Tuning a nanobody against a Caulobacter LuxR-family regulator

The target, a LuxR-family transcriptional regulator from Caulobacter: MTTRVLTPRLREVLILASDGLTAIQIGDALGLSYRTVNQYLSDAYKRLGARNRTQAVTIAVQRGEIPLARAAAE

The starting nanobody: QVQLVESGGGLVQAGGSLRLSCAASGSISNVDFLGWYRQAPGKQRELVAAILSNGKTYYADSVKGRFTLSRDNAKNTVYLQMNSLKPEDTAVYYCNVLRDEQYWGQGTQVTVSS

Structure prediction before any mutation:
């Protein structure tokens, strides 16, 4: 059994956030209001034990729940 | 375990087109995330296009209208059609699949000359 704490929806929102999208931009992509996106982000932070977006992305990557940055290819 | 193999990269003149393929060794029909990233030398990786859970396709602003992401679930393959290519699109392109674990391909080089 995996120890993942993020739901697929929270993971998707956090992936887009990790690429620098604002809550409005994420909402446009997913068909959600930015208020709903901010609620998802807050929930993701709480589940990860993170204080902010940067820490949440770091923890989620470390846990393998969102994409890990690849080493640069030559 | 899923292996991903990108292909279709190469050298092309500005204004040209390329179609990238990402062949998966396993099913991609039920995944949490499926997308293409790119990384130019000395720059951070960026998300280029993704198939979202609502069935919509996300495109980065820099490629919107020029790139089209699609998939063929029967062939376990994801495609990125890149039209009207610019020198700024020069990068290594990676496909990414998030299922039980996170999977990346080896990358395919796209070079756009002016």
């Amino acid at each position: 059994m995996t120890t993942r704490v993020l739901t697929p929806r929270l993971r998707e929102v956090l992936i887009l956030a990790s690429d620098g999208l604002t809550a409005i931009q994420i909402g446009d992509a997913l068909g959600l209001s930015y208020r709903t996106v901010n609620q998802y982000l807050s929930d993701a932070y709480k589940r990860l034990g993170a204080r902010n977006r940067t820490q949440a992305v770091t923890i989620a990557v470390q846990r393998g729940e969102i994409p890990l940055a690849r080493a640069a290819a030559e | 375990q899923v292996q991903l193999v990108e292909s279709g990269g190469g050298l092309v003149q500005a204004g040209g087109s390329l179609r990238l393929s990402c062949a998966a060794s396993g099913s991609i029909s039920n995944v949490d995330f499926l997308g293409w990233y790119r990384q130019a030398p000395g720059k951070q990786r960026e998300l280029v296009a993704a198939i979202l859970s609502n069935g919509k396709t996300y495109y980065a602003d820099s490629v919107k209208g020029r790139f089209t992401l699609s998939r063929d679930n029967a062939k376990n393959t994801v495609y990125l059609q890149m039209n009207s290519l610019k020198p700024e699109d020069t990068a290594v392109y990676y496909c990414n699949v998030l299922r039980d674990e996170q999977y990346w391909g080896q990358g395919t080089q796209v070079t756009v000359s002016s």

The site spans a helical target surface (R11, E12, I15, L16, A29, L30) and loops around R4 and P67. The nanobody's CDR1 faces R11 and I15, its CDR2 covers L16 and L30, and its CDR3 reaches R4 and P67. Residues are numbered sequentially along each chain, not by an antibody scheme, and all mutations are in the nanobody. Every structure and ranking here is a computer prediction of binding, with nothing measured.

1. Problem: What do Y58F in CDR2 and D100N in CDR3 do to the starting design? Solution: The candidate ranks about level, so the start remains the running best. F58 covers target L16 and L21 as tyrosine does, suggesting the hydroxyl is dispensable. N100 loses a backbone hydrogen bond to target R4.

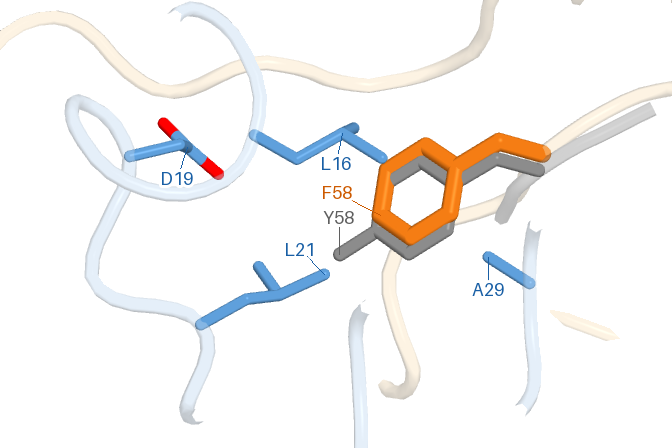
Y58F beside target L16 and L21, with the old side chain gray, the new one orange and target residues blue. These views use one predicted model apiece and draw its polar contacts as dashes; some don't hold up in repeat predictions, and the text doesn't count them.

2. Problem: How does the start respond to L52F and Y58E in CDR2, plus L98R and E101D in CDR3? Solution: It ranks far lower, and no reliable binding mode emerges. Charge is a possible cause: Y58E puts an acid where a ring meets target leucines, and L98R puts a positive group near target R11.

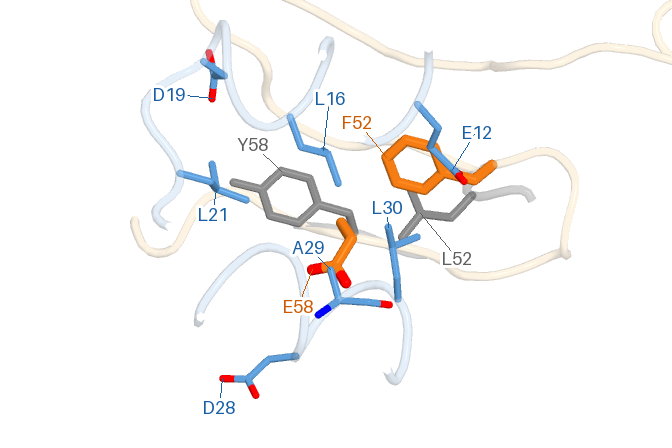
L52F and Y58E overlaid on the starting pose, near target E12, L16, L21 and L30.

3. Problem: What about Y58K with the CDR3 mutation R99S? Solution: This pair ranks lower, with its placement on the target uncertain. Lysine is probably a poor substitute for a ring against target L16 and L21. R99 bonds to target R4 through its backbone, so the effect of serine there is harder to read.

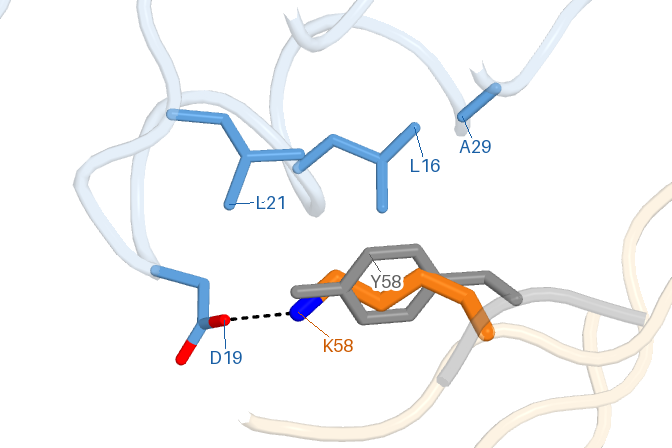
Y58K near target L16, D19, L21 and A29.

4. Problem: What follows from D32E in CDR1 together with L98Y? Solution: The ranking hardly moves, and neither mutation is kept. The longer E32 preserves salt bridges to target R4 and R11 and reaches P8. Y98 hydrogen-bonds to target R11 and adds contact with R4 and E65, while nanobody F33 slips off target P67.

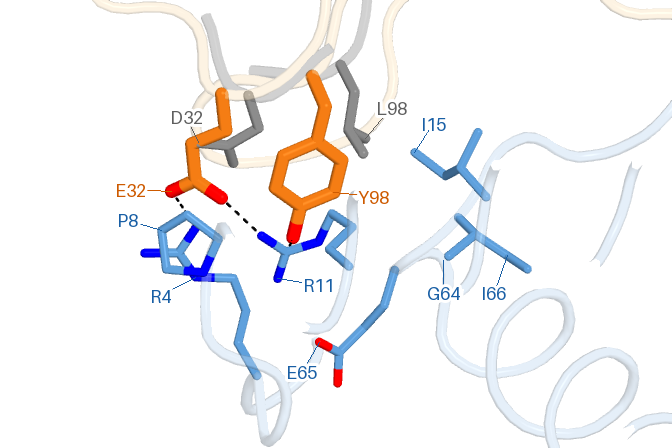
L98Y and D32E near target R4, P8, R11 and E65.

5. Problem: How does F33W in CDR1 fare alongside L98D? Solution: The candidate ranks far higher and becomes the running best. Where leucine only rests against target R11, D98 forms salt bridges with both R4 and R11, although nanobody D32 gives up its bridge to R4. The larger W33 keeps target I15 and trades P67 for E12. Charge pairing may help, but the two mutations cannot be separated.

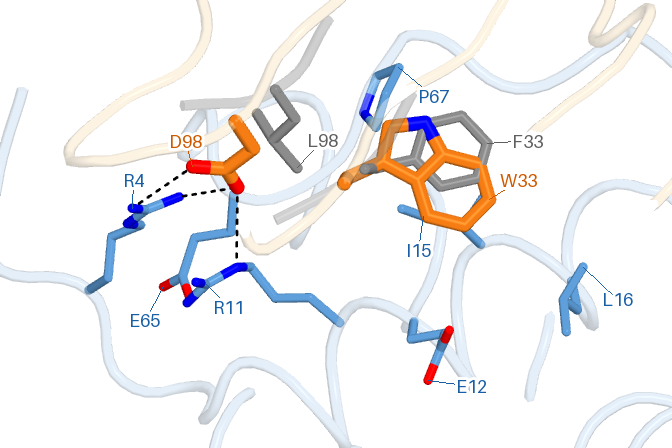
L98D and F33W near target R4, R11, E12 and I15.

6. Problem: With W33 and D98 in place, what comes of L52F and K56R in CDR2? Solution: They rank lower. F52 exchanges target A29 for E12, and R56 reaches the backbone of target D28 and A29, which lysine only grazes. Meanwhile nanobody W33, L47 and S53 each lose a contact, perhaps offsetting those gains.

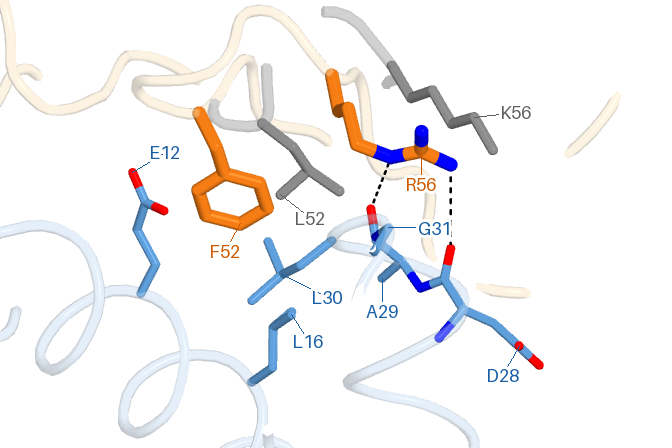
L52F and K56R near target E12, L16, D28, A29 and L30.

7. Problem: Where do D32F, W33Y, L52V and E101P land? Solution: Far lower, with no dependable model of the complex. D32F removes an acid that pairs with target R11, and L52V shortens a side chain lying against target L16, A29 and L30. Either could matter, as could the smaller ring at 33 or a proline constraining CDR3.

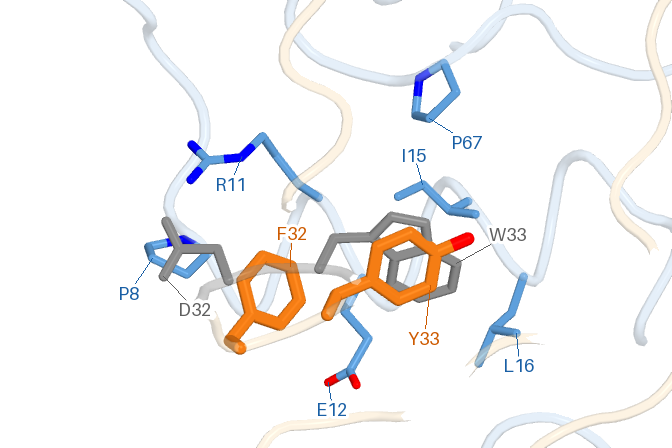
W33Y and D32F overlaid on the running best's pose, near target R11, E12 and I15.

8. Problem: What happens when L52A accompanies K56R? Solution: The design ranks far lower and finds no convincing pose. It differs from candidate 6 only in having alanine instead of phenylalanine at 52. That suggests a methyl group is too small to cover the hydrophobic patch around target L16 and L30.

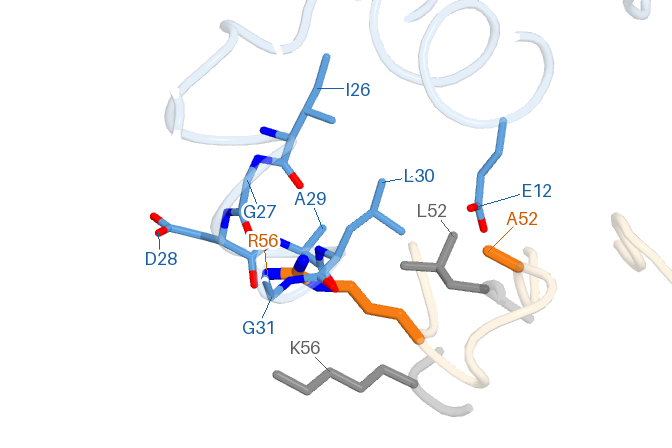
L52A and K56R overlaid on the running best's pose, near target D28, A29 and L30.

9. Problem: How does K56R combine with Q102D in CDR3? Solution: The combination ranks far lower. R56 again bonds to the backbone of target D28 and A29. Q102 hydrogen-bonds to the backbone of target G64 and E65 and lies against I66 and P67, whereas the shorter D102 hardly engages that loop here. Nanobody D100 also loses its bond to target R4.

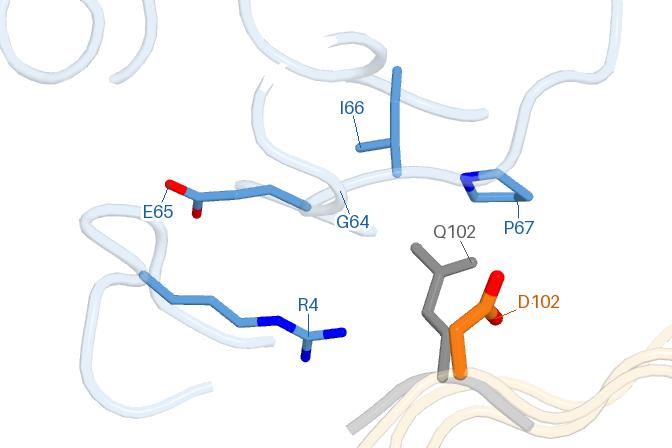
Q102D near target R4, G64, E65, I66 and P67.

10. Problem: What is the effect of L52F, K56R, D98I and Q102E together? Solution: This set ranks far lower. F52 adds target E12, and R56 makes its backbone bonds. However, I98 exchanges two salt bridges for contact with target I66 and P67, and E102 retains only P67. Glutamate's side chain normally cannot donate hydrogen bonds as glutamine's does, which may contribute.

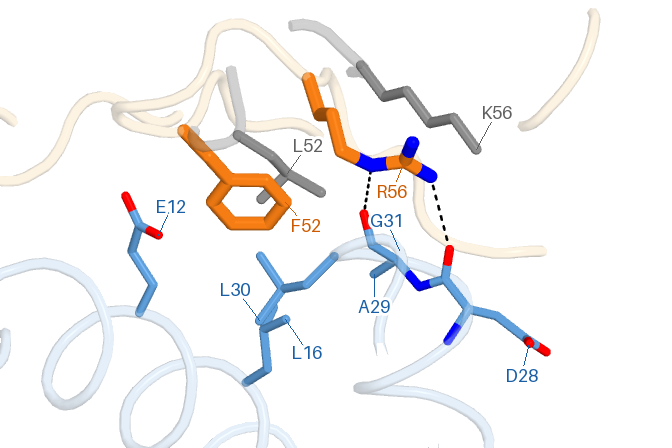
L52F and K56R beside target E12, L16, D28, A29 and L30.

11. Problem: What do W33F and Q102D do as a pair? Solution: They rank far lower, and the docking is too uncertain to assign contacts. The mutations shrink the ring facing target E12 and I15 and remove the amide that bonds to target G64 and E65. Either might be poorly tolerated in this background.

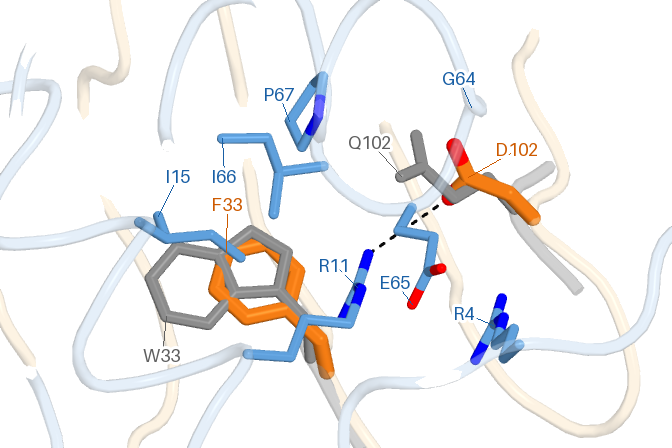
Q102D and W33F near target I15, G64, E65 and P67.

12. Problem: How do S53R in CDR2 and N96I in CDR3 perform? Solution: The candidate ranks far lower, without a trustworthy pose. S53 hydrogen-bonds to target R9 and E12, and a long, positive arginine may fit badly beside R9. N96I also puts a branched side chain next to target P67, so the cause stays open.

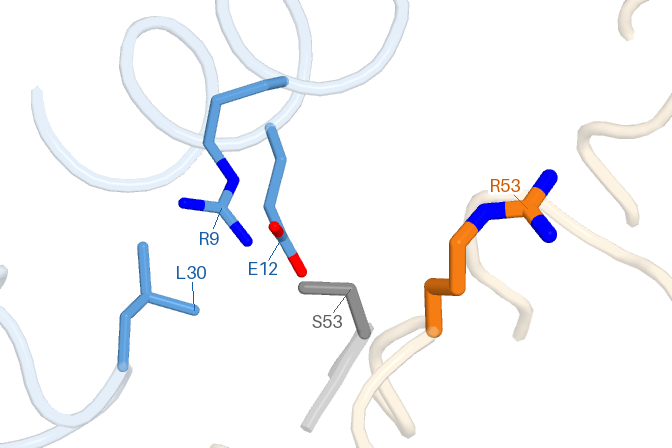
S53R overlaid on the running best's pose, near target R9, E12 and L30.

13. Problem: What results from L52F and N54S in CDR2, with D98L and Q102D? Solution: This candidate ranks higher, and all four mutations carry forward. F52 lies against target E12, L16 and L30, while S54 gives up asparagine's backbone bonds to A29 and L30. L98 settles on target I66 as nanobody D32 regains its salt bridge to target R4. D102 now touches target P67 and bonds to the L68 backbone. L52F and Q102D both appear in earlier, lower-ranked candidates, so their value seems to depend on their neighbours.

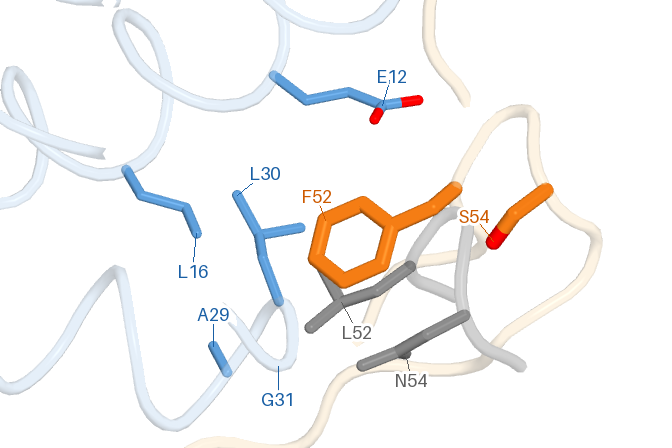
L52F and N54S near target E12, L16, A29 and L30.

14. Problem: On this background, what do F52N and L98D do? Solution: The ranking falls far lower, and no pose is well supported. Polar asparagine probably suits target L16 and L30 poorly. D98 works in candidate 5, but here it accompanies D102, as in candidates 9 and 11. Two nearby CDR3 acids may conflict, though no candidate isolates this.

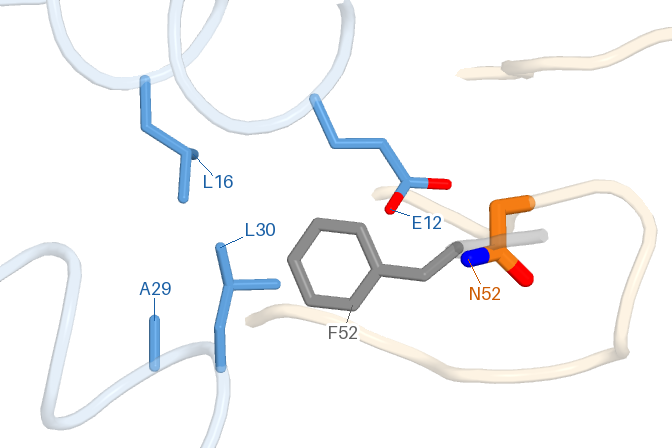
F52N overlaid on the running best's pose, near target E12, L16 and L30.

15. Problem: What about K56M, L98F, R99K and D102A? Solution: Together they rank far lower and leave the binding mode unresolved. Methionine and alanine lack the polar groups with which K56 and D102 bond to the backbone of target A29 and L68. A ring at 98 also adds bulk beside target I66. No single cause stands out.

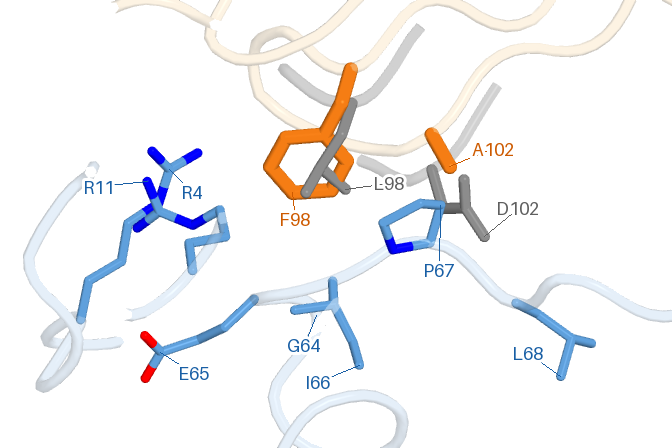
L98F and D102A near target R4, I66, P67 and L68.

16. Problem: How do D32E, W33L, S53G and D102A compare with the running best? Solution: They rank far lower. E32 keeps both salt bridges, but L33 only brushes target I15 and P67, where tryptophan sits firmly. G53 loses the bonds to target E12, although nanobody S54 picks one up, and A102 loses the bond to target L68. Smaller side chains plausibly leave the interface underfilled.

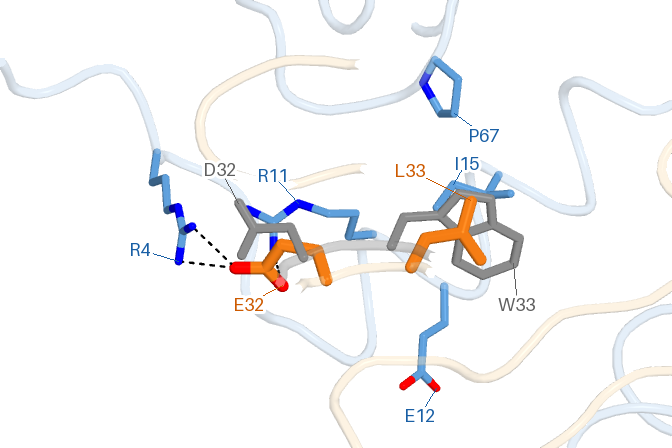
D32E and W33L near target R4, R11, I15 and P67.

17. Problem: What comes of W33D, F52L, S53D and R99K? Solution: This candidate ranks far lower, with no credible placement. W33D replaces a ring on target I15 and P67 with a small charged group, and F52L removes a second ring. Both new aspartates occupy positions that contact target E12, so repulsion is possible.

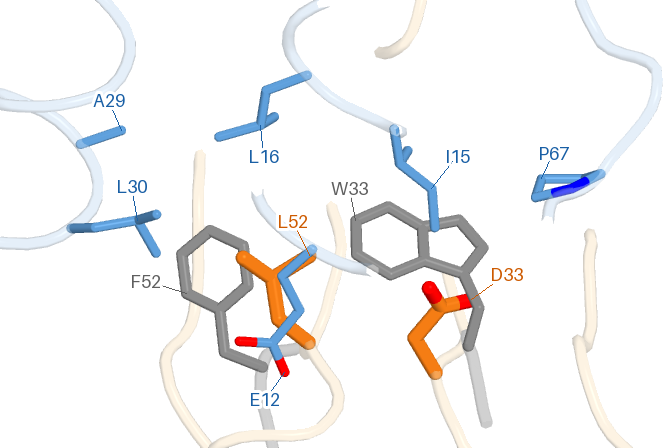
F52L and W33D overlaid on the running best's pose, near target E12, I15, L16 and P67.

18. Problem: How does D32E fare when paired with W33F? Solution: The pair ranks higher and becomes the running best. E32 holds target R11 but not R4, and F33 keeps target I15 and P67 while releasing E12. In CDR2, F52 shifts from target L30 to I15, K56 covers L30, and S54 replaces S53 as the partner of target E12. The smaller ring may leave room for this rearrangement, but neither mutation is tested alone.

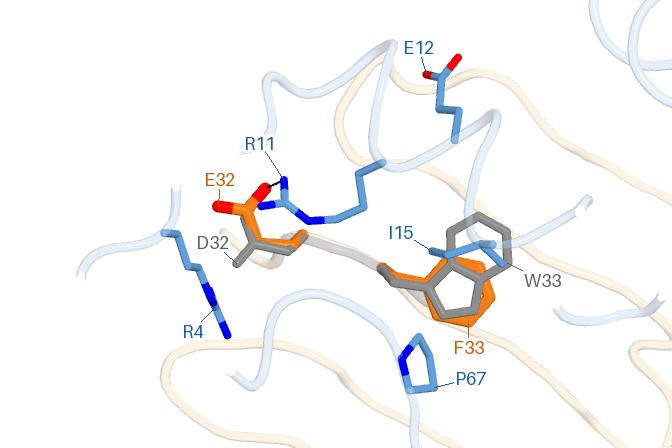
W33F and D32E near target R11, E12, I15 and P67.

19. Problem: What do S53D, Y58H, D100A and E101Q change? Solution: The design ranks lower. The smaller, more polar H58 keeps target L16 but loses L21 and A29, a plausible cost. D53 gains contact with target P8, A100 preserves the backbone bond to R4, and Q101 stays peripheral. Nanobody R99 loses its bond to target R4.

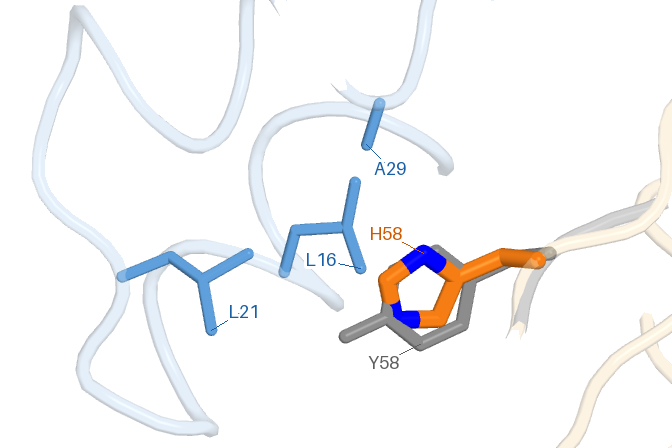
Y58H near target L16, L21 and A29.

Candidate 18 is the best overall, ranking far higher than the start with a confidently predicted interface. Positions 33 and 98 are back to their original residues, leaving D32E, L52F, N54S and Q102D as the net mutations.

The final sequence: QVQLVESGGGLVQAGGSLRLSCAASGSISNVEFLGWYRQAPGKQRELVAAIFSSGKTYYADSVKGRFTLSRDNAKNTVYLQMNSLKPEDTAVYYCNVLRDEDYWGQGTQVTVSS

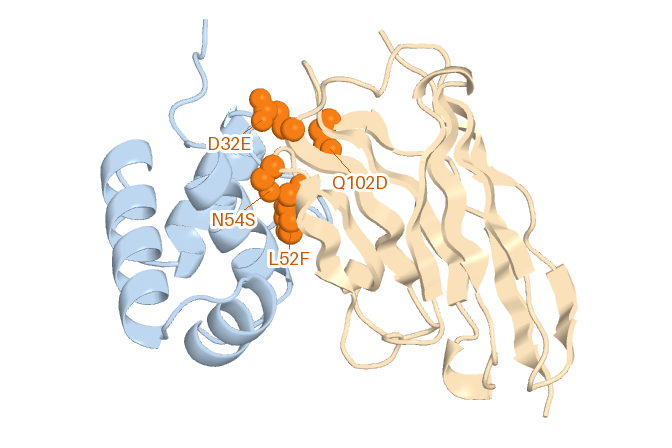
The final complex, with the target pale blue, the nanobody pale orange and side chains that differ from the start as orange spheres.

What does this target want from a binder? The predictions favor hydrophobic cover along its helical face: phenylalanine or tryptophan at nanobody position 33 against target I15, phenylalanine or leucine at 52 against L16, and tyrosine or phenylalanine at 58 against L16 and L21. They also favor an acid at 32 for target R11 and a serine at 53 or 54 to bond with E12.

In CDR3, the backbone at 99 and 100 holds target R4, while N96 and position 102 meet P67. The predictions favor L98 with D102, or D98 with Q102, each in its own CDR2 setting. Framework residues complete the interface, with L47 on target D19, Y37 and W104 on A69, and Q44 bonding to R70.

Candidates with small or polar residues at 52, non-aromatic residues at 33, charges at 58, or aspartate at both 98 and 102 all rank lower, so these are best avoided. Each comes with other mutations, however, and the same substitution can fare very differently as its neighbours change.